# A nanobody against a LytTR-type domain

The binder, a nanobody of 117 residues, covered a surface of helices, loops and a short strand on the HTH LytTR-type domain-containing protein from Polaribacter. All structures and outcomes here were computed, and none was tested experimentally.

Target sequence: MLIVNDKLLRLKSEKINRIKEDEITLYSENKKENITIHINKLIYITIDGNYASFFIETGNGIKELILRNTLSNILKQIKNYPFIFRCHKSYIINSLFFDKITGNARGYSLKSNRIENKIPVSRSLHKVDLEKLLQK

Starting nanobody: QVQLQESGGGLVQAGGSLRLSCKASGITSGFVNMTWYRQAPGKERELVALIDIIGETNTVDSVKGRFTISRDNVQNTVYLEMNNLKPEDTAVYYCNAIALSSPRIYWGQGTQVTVSS

In silico complex, binder last:
Amino acid sequence: MLIVNDKLLRLKSEKINRIKEDEITLYSENKKENITIHINKLIYITIDGNYASFFIETGNGIKELILRNTLSNILKQIKNYPFIFRCHKSYIINSLFFDKITGNARGYSLKSNRIENKIPVSRSLHKVDLEKLLQK
Amino acid sequence: QVQLQESGGGLVQAGGSLRLSCKASGITSGFVNMTWYRQAPGKERELVALIDIIGETNTVDSVKGRFTISRDNVQNTVYLEMNNLKPEDTAVYYCNAIALSSPRIYWGQGTQVTVSS
């Protein structure tokens, strides 16, 4: 029993570690600015007007980086990472940081023990889809 | 076993239209992101269009207004509707997808699109 649980945890950790070393550079819409992040440290991205805010886990808490772009363009630049999902018109998340679904069929939200706020989910996503996204 | 199969390519005259399809088999859960890429001879593979799980799309500037990506989550199929085709659109077109329940990236075998002047 203990051996089975330890093996499952080890297998999940190995998948995360395979992606953990990826460093990516993301460009602003006009390509004049860029940011470089470790994709496995990205918690979520949100949009406010013309600016995307990237929330990055660090050794000293959470760092915010800002880039002038749309979520659609940003997703185009990071589309090859299976754990990165656009869950809402205003949010992209790293599913590895989220483990709890709250709300009901009128509106779901995602929670992580790493952040205080809830992340809203598009009404086009059903609970079953969210559960699959978070199974990791 | 999950497999992606492109279809709908062929030879077309400039100004013509084609509709590419990419159908997934061997999967029960659907896809998160679905993307079309293309590779012209002697060039690197480039992204053409992406559609995400909530239905938002992005296309590259060179095909904006001419190409439309869409998806059918029931049939696990992504489409690329190509209008006003130009000789520079000649390429092998590949679909790429991320499975919803398996964090794996899948590639199709490609379909040739040839646009004659």

Residues are numbered sequentially along each chain, not by an antibody scheme. Each mutant was made from, and compared with, the best design so far, called the working design.

## CDR2 and the neighbouring CDR1

The Asp52Trp mutant was predicted to bind the target far worse. In CDR2, Asp52 had touched target Leu75 and formed a salt bridge with Arg86. With tryptophan, no reliable pose emerged, perhaps because the bulky, neutral ring could not replace that charge pair.

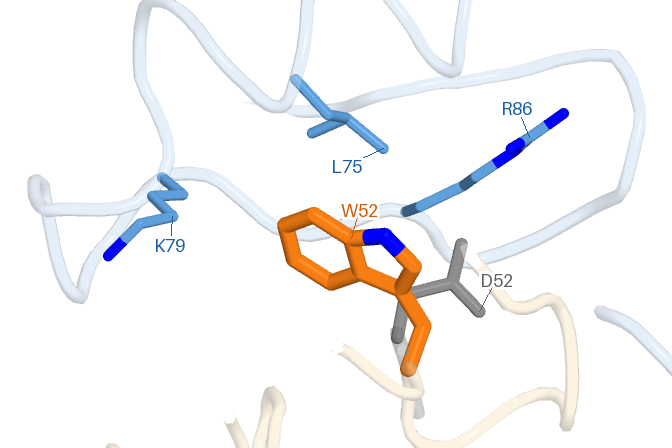
Asp52Trp near target Leu75, Lys79 and Arg86, with the old side chain gray, the new one orange and target residues blue. The close-ups each come from a single predicted structure, whose polar contacts are dashed; a bond that most other predictions lack is treated as absent in the text.

Under Leu50Pro, the predicted affinity fell steeply. Leu50 of CDR2 had only grazed target Leu75 and Lys76, yet the mutant had no dependable pose. Proline, which lacks a backbone NH, may have distorted the nanobody itself.

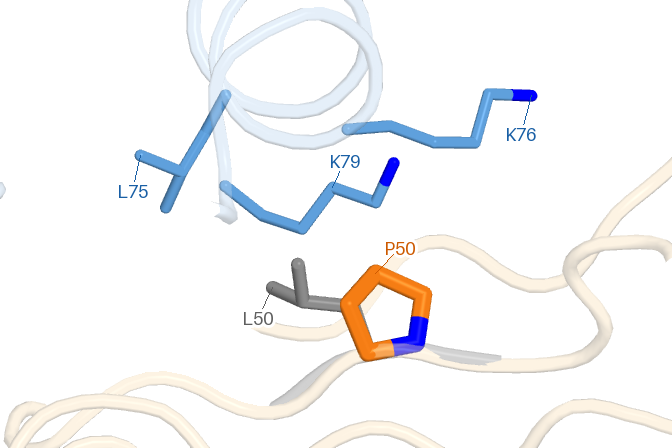
Leu50Pro laid onto the earlier pose, near target Leu75, Lys76 and Lys79.

Asn33Gln probably left the binder holding the target about as tightly, by prediction. The longer CDR1 amide rested on target Leu75, which asparagine had only brushed. Binder Leu50 gained target Lys76 while binder Ile54 lost Leu125, an apparently even trade. The starting sequence remained the working design.

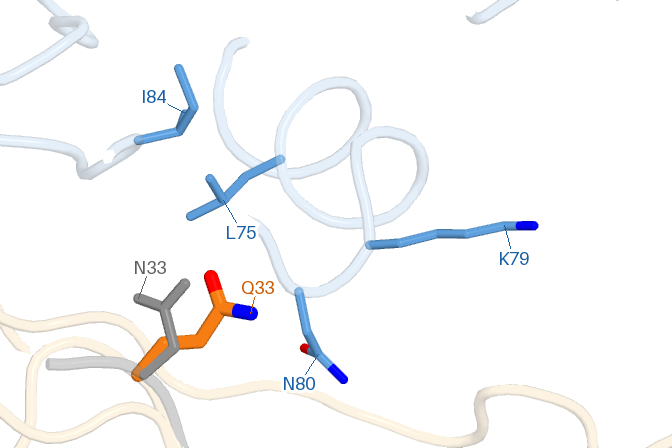
Asn33Gln near target Leu75, Lys79 and Ile84.

The Val32Leu + Leu50Tyr mutant was predicted to bind much worse. Val32 of CDR1 had lain against target Phe85, and no convincing pose survived the enlargement of both side chains. Either could have crowded the interface.

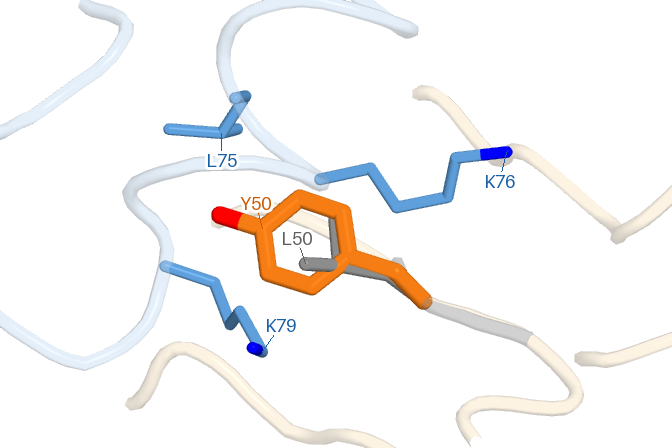
Leu50Tyr laid onto the earlier pose, near target Leu75, Lys76 and Lys79.

## CDR3 and its surroundings

Under Ser102Thr + Pro103Leu, the computed affinity rose sharply. In CDR3, position 102 made no lasting contact before or after. Pro103 had touched target Pro82, whereas leucine reached Gln135, and binder Ile53 gained target Leu133. A longer side chain or a freer loop may have helped, though the edits were not separated. Both entered the working design.

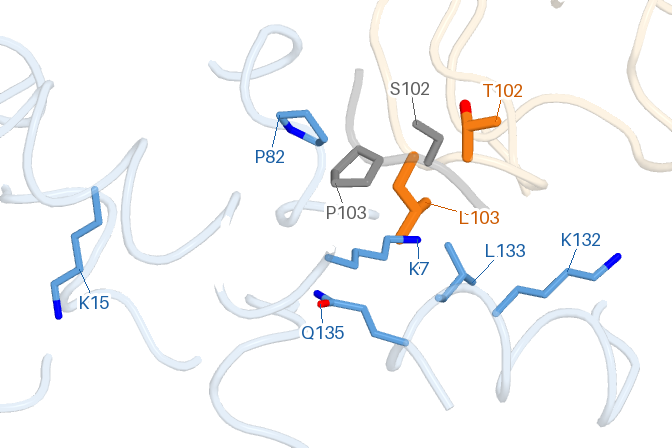
Ser102Thr + Pro103Leu near target Pro82, Leu133 and Gln135.

Asn33Tyr + Thr102Gln was expected to leave the binder far more weakly bound. Tyrosine lay against target Leu75, Lys79 and Phe85 and hydrogen-bonded to the Ile84 backbone, while Gln102 found no steady partner. However, binder Asp52 lost its packing on target Arg86, and binder Ile105 lost Asn80. The ring may have gained contacts at its neighbours' expense, but a role for Gln102 could not be excluded.

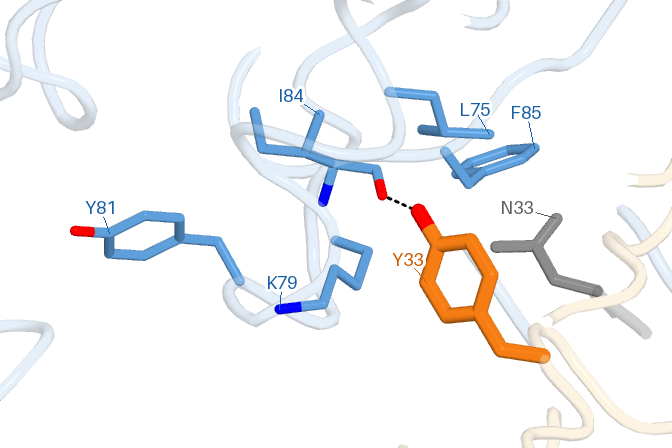
Asn33Tyr near target Leu75, Lys79, Ile84 and Phe85.

The Arg104Glu mutant was predicted to bind better and became the working design. Neither side chain at this CDR3 position held a steady contact, so the explanation was indirect: an acid may suit this lysine-rich target better than a base. The pose shifted. The backbone of binder Gly30 bonded to target Asp129, binder Ile53 moved from Leu133 to Ser124, and binder Ile54 moved from Ser122 to Lys89.

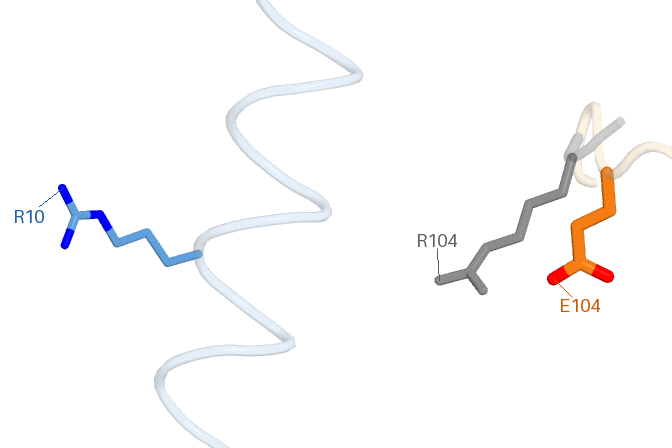
Arg104Glu near target Arg10.

## The hydrophobic patch and its polar rim

Under Asn58Leu + Leu100Gln, the modelled affinity dropped greatly. Asn58 of CDR2 had hydrogen-bonded to target Ser72 and Lys76, and Leu100 of CDR3 had nestled against Phe85, Leu125, Asp129 and Leu130. No reliable pose remained. Either mismatch might have sufficed, since leucine's side chain cannot hydrogen-bond and glutamine suits a greasy patch poorly.

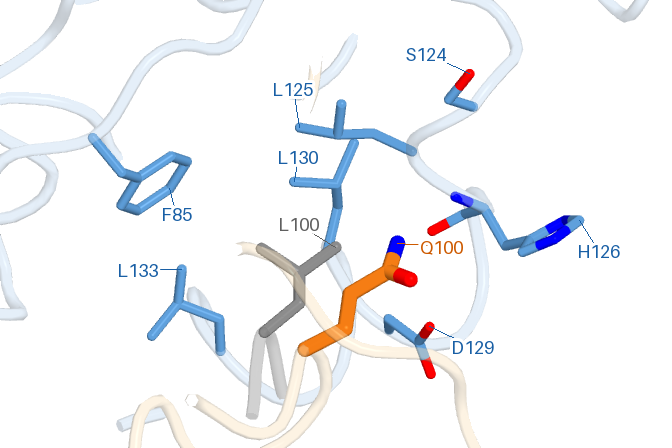
Leu100Gln laid onto the earlier pose, near target Phe85, Leu125, Asp129 and Leu130.

Val32Ala probably left the binder much more loosely bound, according to the prediction. Alanine still touched target Phe85, but the pose moved, breaking the bond from binder Gly30 to target Asp129 and drawing binder Ile53 off Ser124. Valine's branches may have been needed to seat CDR1 on the aromatic ring.

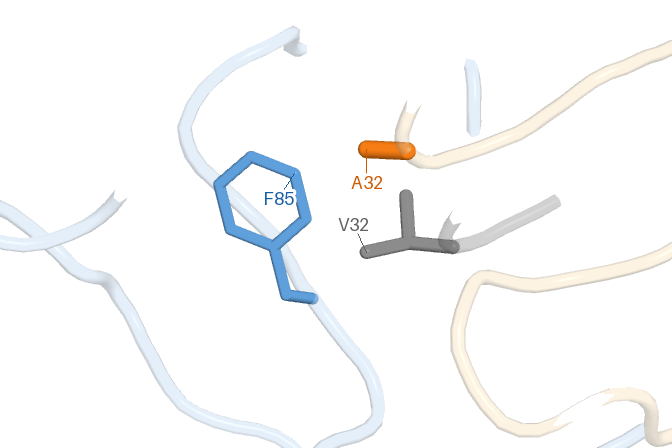
Val32Ala beside target Phe85.

The Ile53Gln mutant was predicted to bind worse. This CDR2 residue kept its backbone bond to target Ser124 and its contact with Leu125, and added a hydrogen bond to the Arg86 backbone, but no longer packed against Ser124. The new bond evidently did not repay the loss of a hydrophobic side chain.

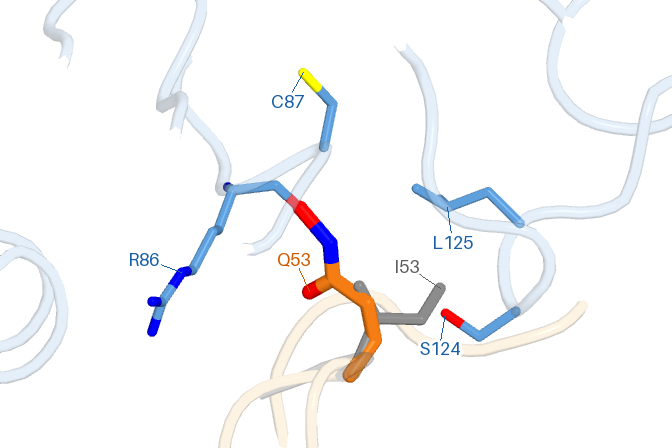
Ile53Gln near target Arg86, Ser124 and Leu125.

Under Glu56Asp + Leu103Arg, the predicted affinity declined steeply. The shorter CDR2 acid kept the salt bridge to target Arg86. Leu103, which by then lay against target Pro82, Phe83, Phe85 and Leu133, gave way to an arginine that bonded to the backbones of Leu133 and Gln135. Abandoning the hydrophobic patch seemed the likelier cause, although the edits came together.

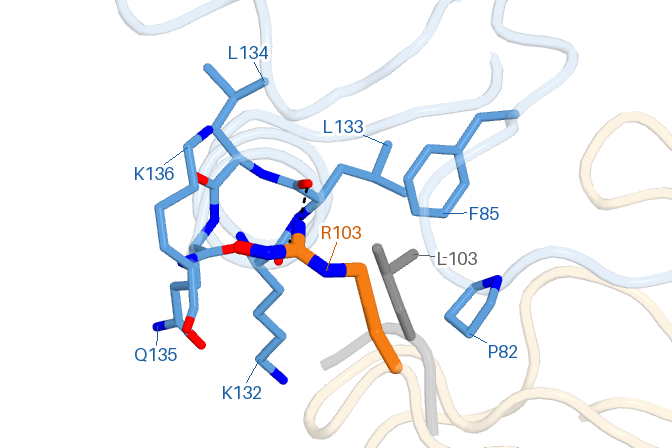
Leu103Arg near target Pro82, Phe85, Leu133 and Gln135.

Ser101Lys was expected to leave the binder holding the target far less tightly. Ser101 of CDR3 had sat against target Asp129 and Lys132, with a backbone bond to Leu133. Lysine yielded no trustworthy pose, possibly because it was too long or was repelled by Lys132.

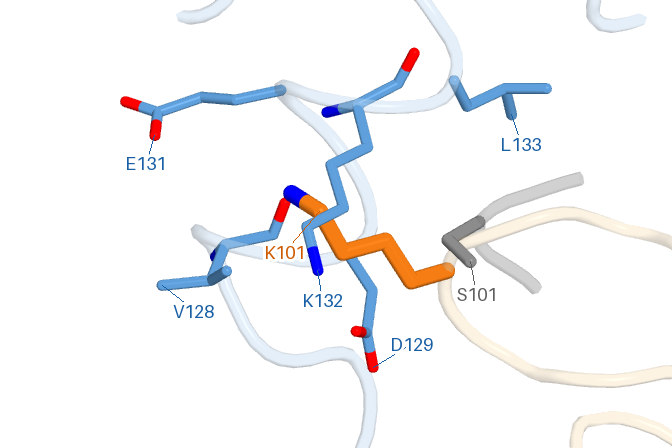
Ser101Lys laid onto the earlier pose, near target Asp129, Lys132 and Leu133.

The Ile98Trp mutant was predicted to bind much worse. Both CDR3 side chains touched target Pro82, but the larger ring seemingly pushed the nanobody into another pose. Binder Gly30 lost its bond to target Asp129, and binder Glu56 lost its salt bridge to Arg86.

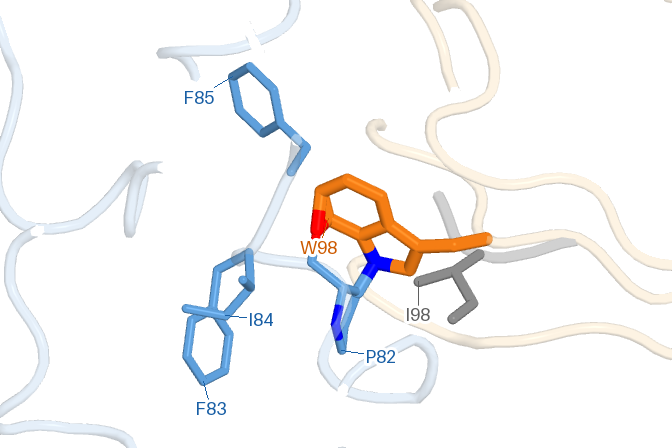
Ile98Trp, with the old binder laid onto the new pose, near target Pro82, Phe83 and Phe85.

## CDR1 and the Arg86 site

Under Thr28Leu + Asp52Leu, the computed affinity fell a long way, and no dependable pose was found. Thr28 of CDR1 had merely skimmed target Asp129 and Lys132, whereas Asp52 had paired with Arg86. Given the earlier result with tryptophan, losing that charge was the more plausible cause.

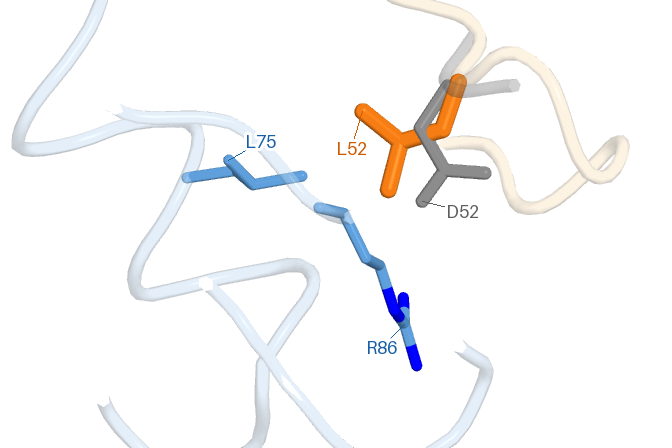
Asp52Leu laid onto the earlier pose, near target Leu75 and Arg86.

Gly30Gln probably left the binder holding the target more tightly, by prediction. The CDR1 backbone still bonded to target Asp129, while the new side chain lay along Leu125 and His126 and hydrogen-bonded to the backbones of Ser124 and His126. These gains apparently outweighed the loss of bonds from binder Thr57 and Asn58 to target Ser72. The edit joined the working design.

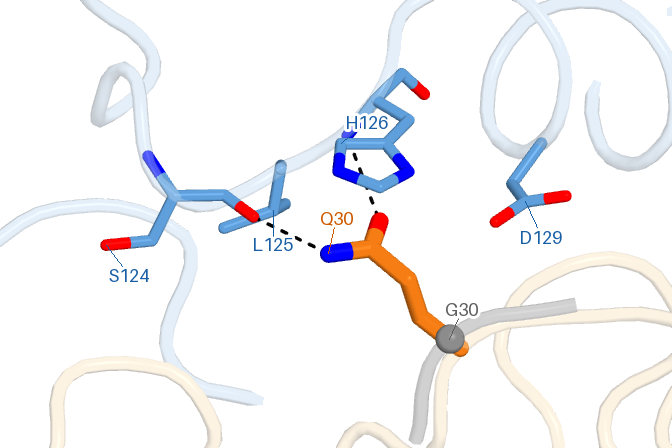
Gly30Gln near target Ser124, Leu125, His126 and Asp129.

The Asn33Leu + Glu56Asp mutant was predicted to bind better, and both edits were kept. Leu33 had no steady contact. Glu56 had by then only rested against target Arg86, but Asp56 formed a salt bridge with it. Binder Asn58 also regained its bond to target Ser72, and binder Leu50 met Lys76. Neither edit could take sole credit, though the result suggested that Leu103Arg had caused the earlier decline.

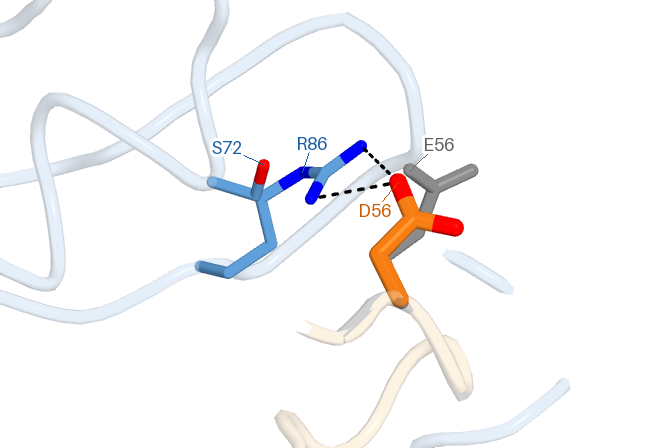
Glu56Asp near target Ser72 and Arg86.

Under Gln30Leu, the predicted affinity went down. Leucine touched only target Ser124, giving up the hydrogen bonds made at this position, and framework Asp61 of the binder lost a salt bridge to target Lys31. With glycine and leucine both behind glutamine, the amide appeared to matter more than bulk. Gln30 stayed.

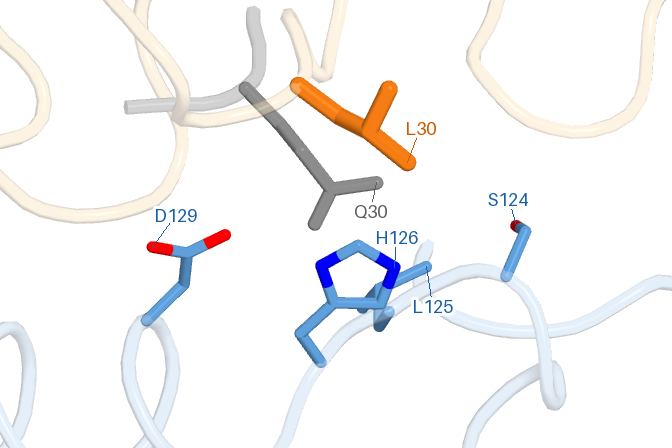
Gln30Leu near target Ser124, Leu125, His126 and Asp129.

## The whole interface

The best design carried Gly30Gln + Asn33Leu + Glu56Asp + Ser102Thr + Pro103Leu + Arg104Glu. It was predicted to bind far better than the starting nanobody, with a confidently modelled interface in which binder Glu104 now formed a salt bridge with target Lys12.

Final nanobody: QVQLQESGGGLVQAGGSLRLSCKASGITSQFVLMTWYRQAPGKERELVALIDIIGDTNTVDSVKGRFTISRDNVQNTVYLEMNNLKPEDTAVYYCNAIALSTLEIYWGQGTQVTVSS

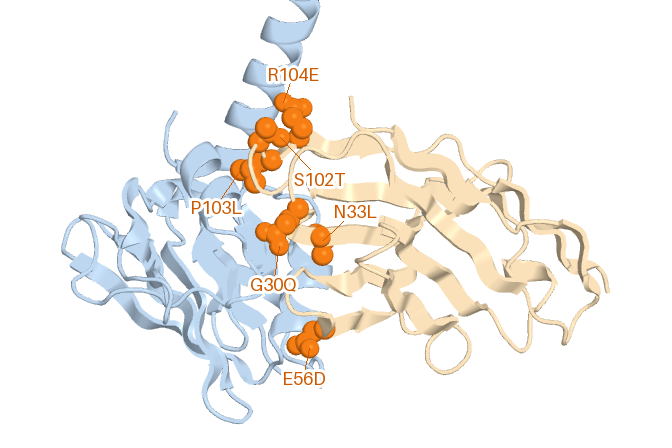
The final complex, with the target pale blue, the binder pale orange and side chains that differ from the start as orange spheres.

The predictions favored medium-sized aliphatic side chains on the target's hydrophobic patch around Pro82, Phe85, Leu125 and Leu133, supplied by binder Val32, Ile53, Ile98, Leu100 and Leu103. Around it, they favored binder acids at 52 and 56 facing target Arg86 and at 104 near Lys12. Amides suited the rim, with binder Gln30 on the target's Ser124–His126 backbone and binder Asn58 on Ser72 and Lys76. Some of these preferences rested only on paired edits.

The predictions disfavored removing the charge at binder position 52, shrinking 32, and placing proline at 50, a polar residue at 53 or a positive charge at 101 or 103. Every mutant that introduced a large aromatic ring also fared much worse, even where the ring added contacts.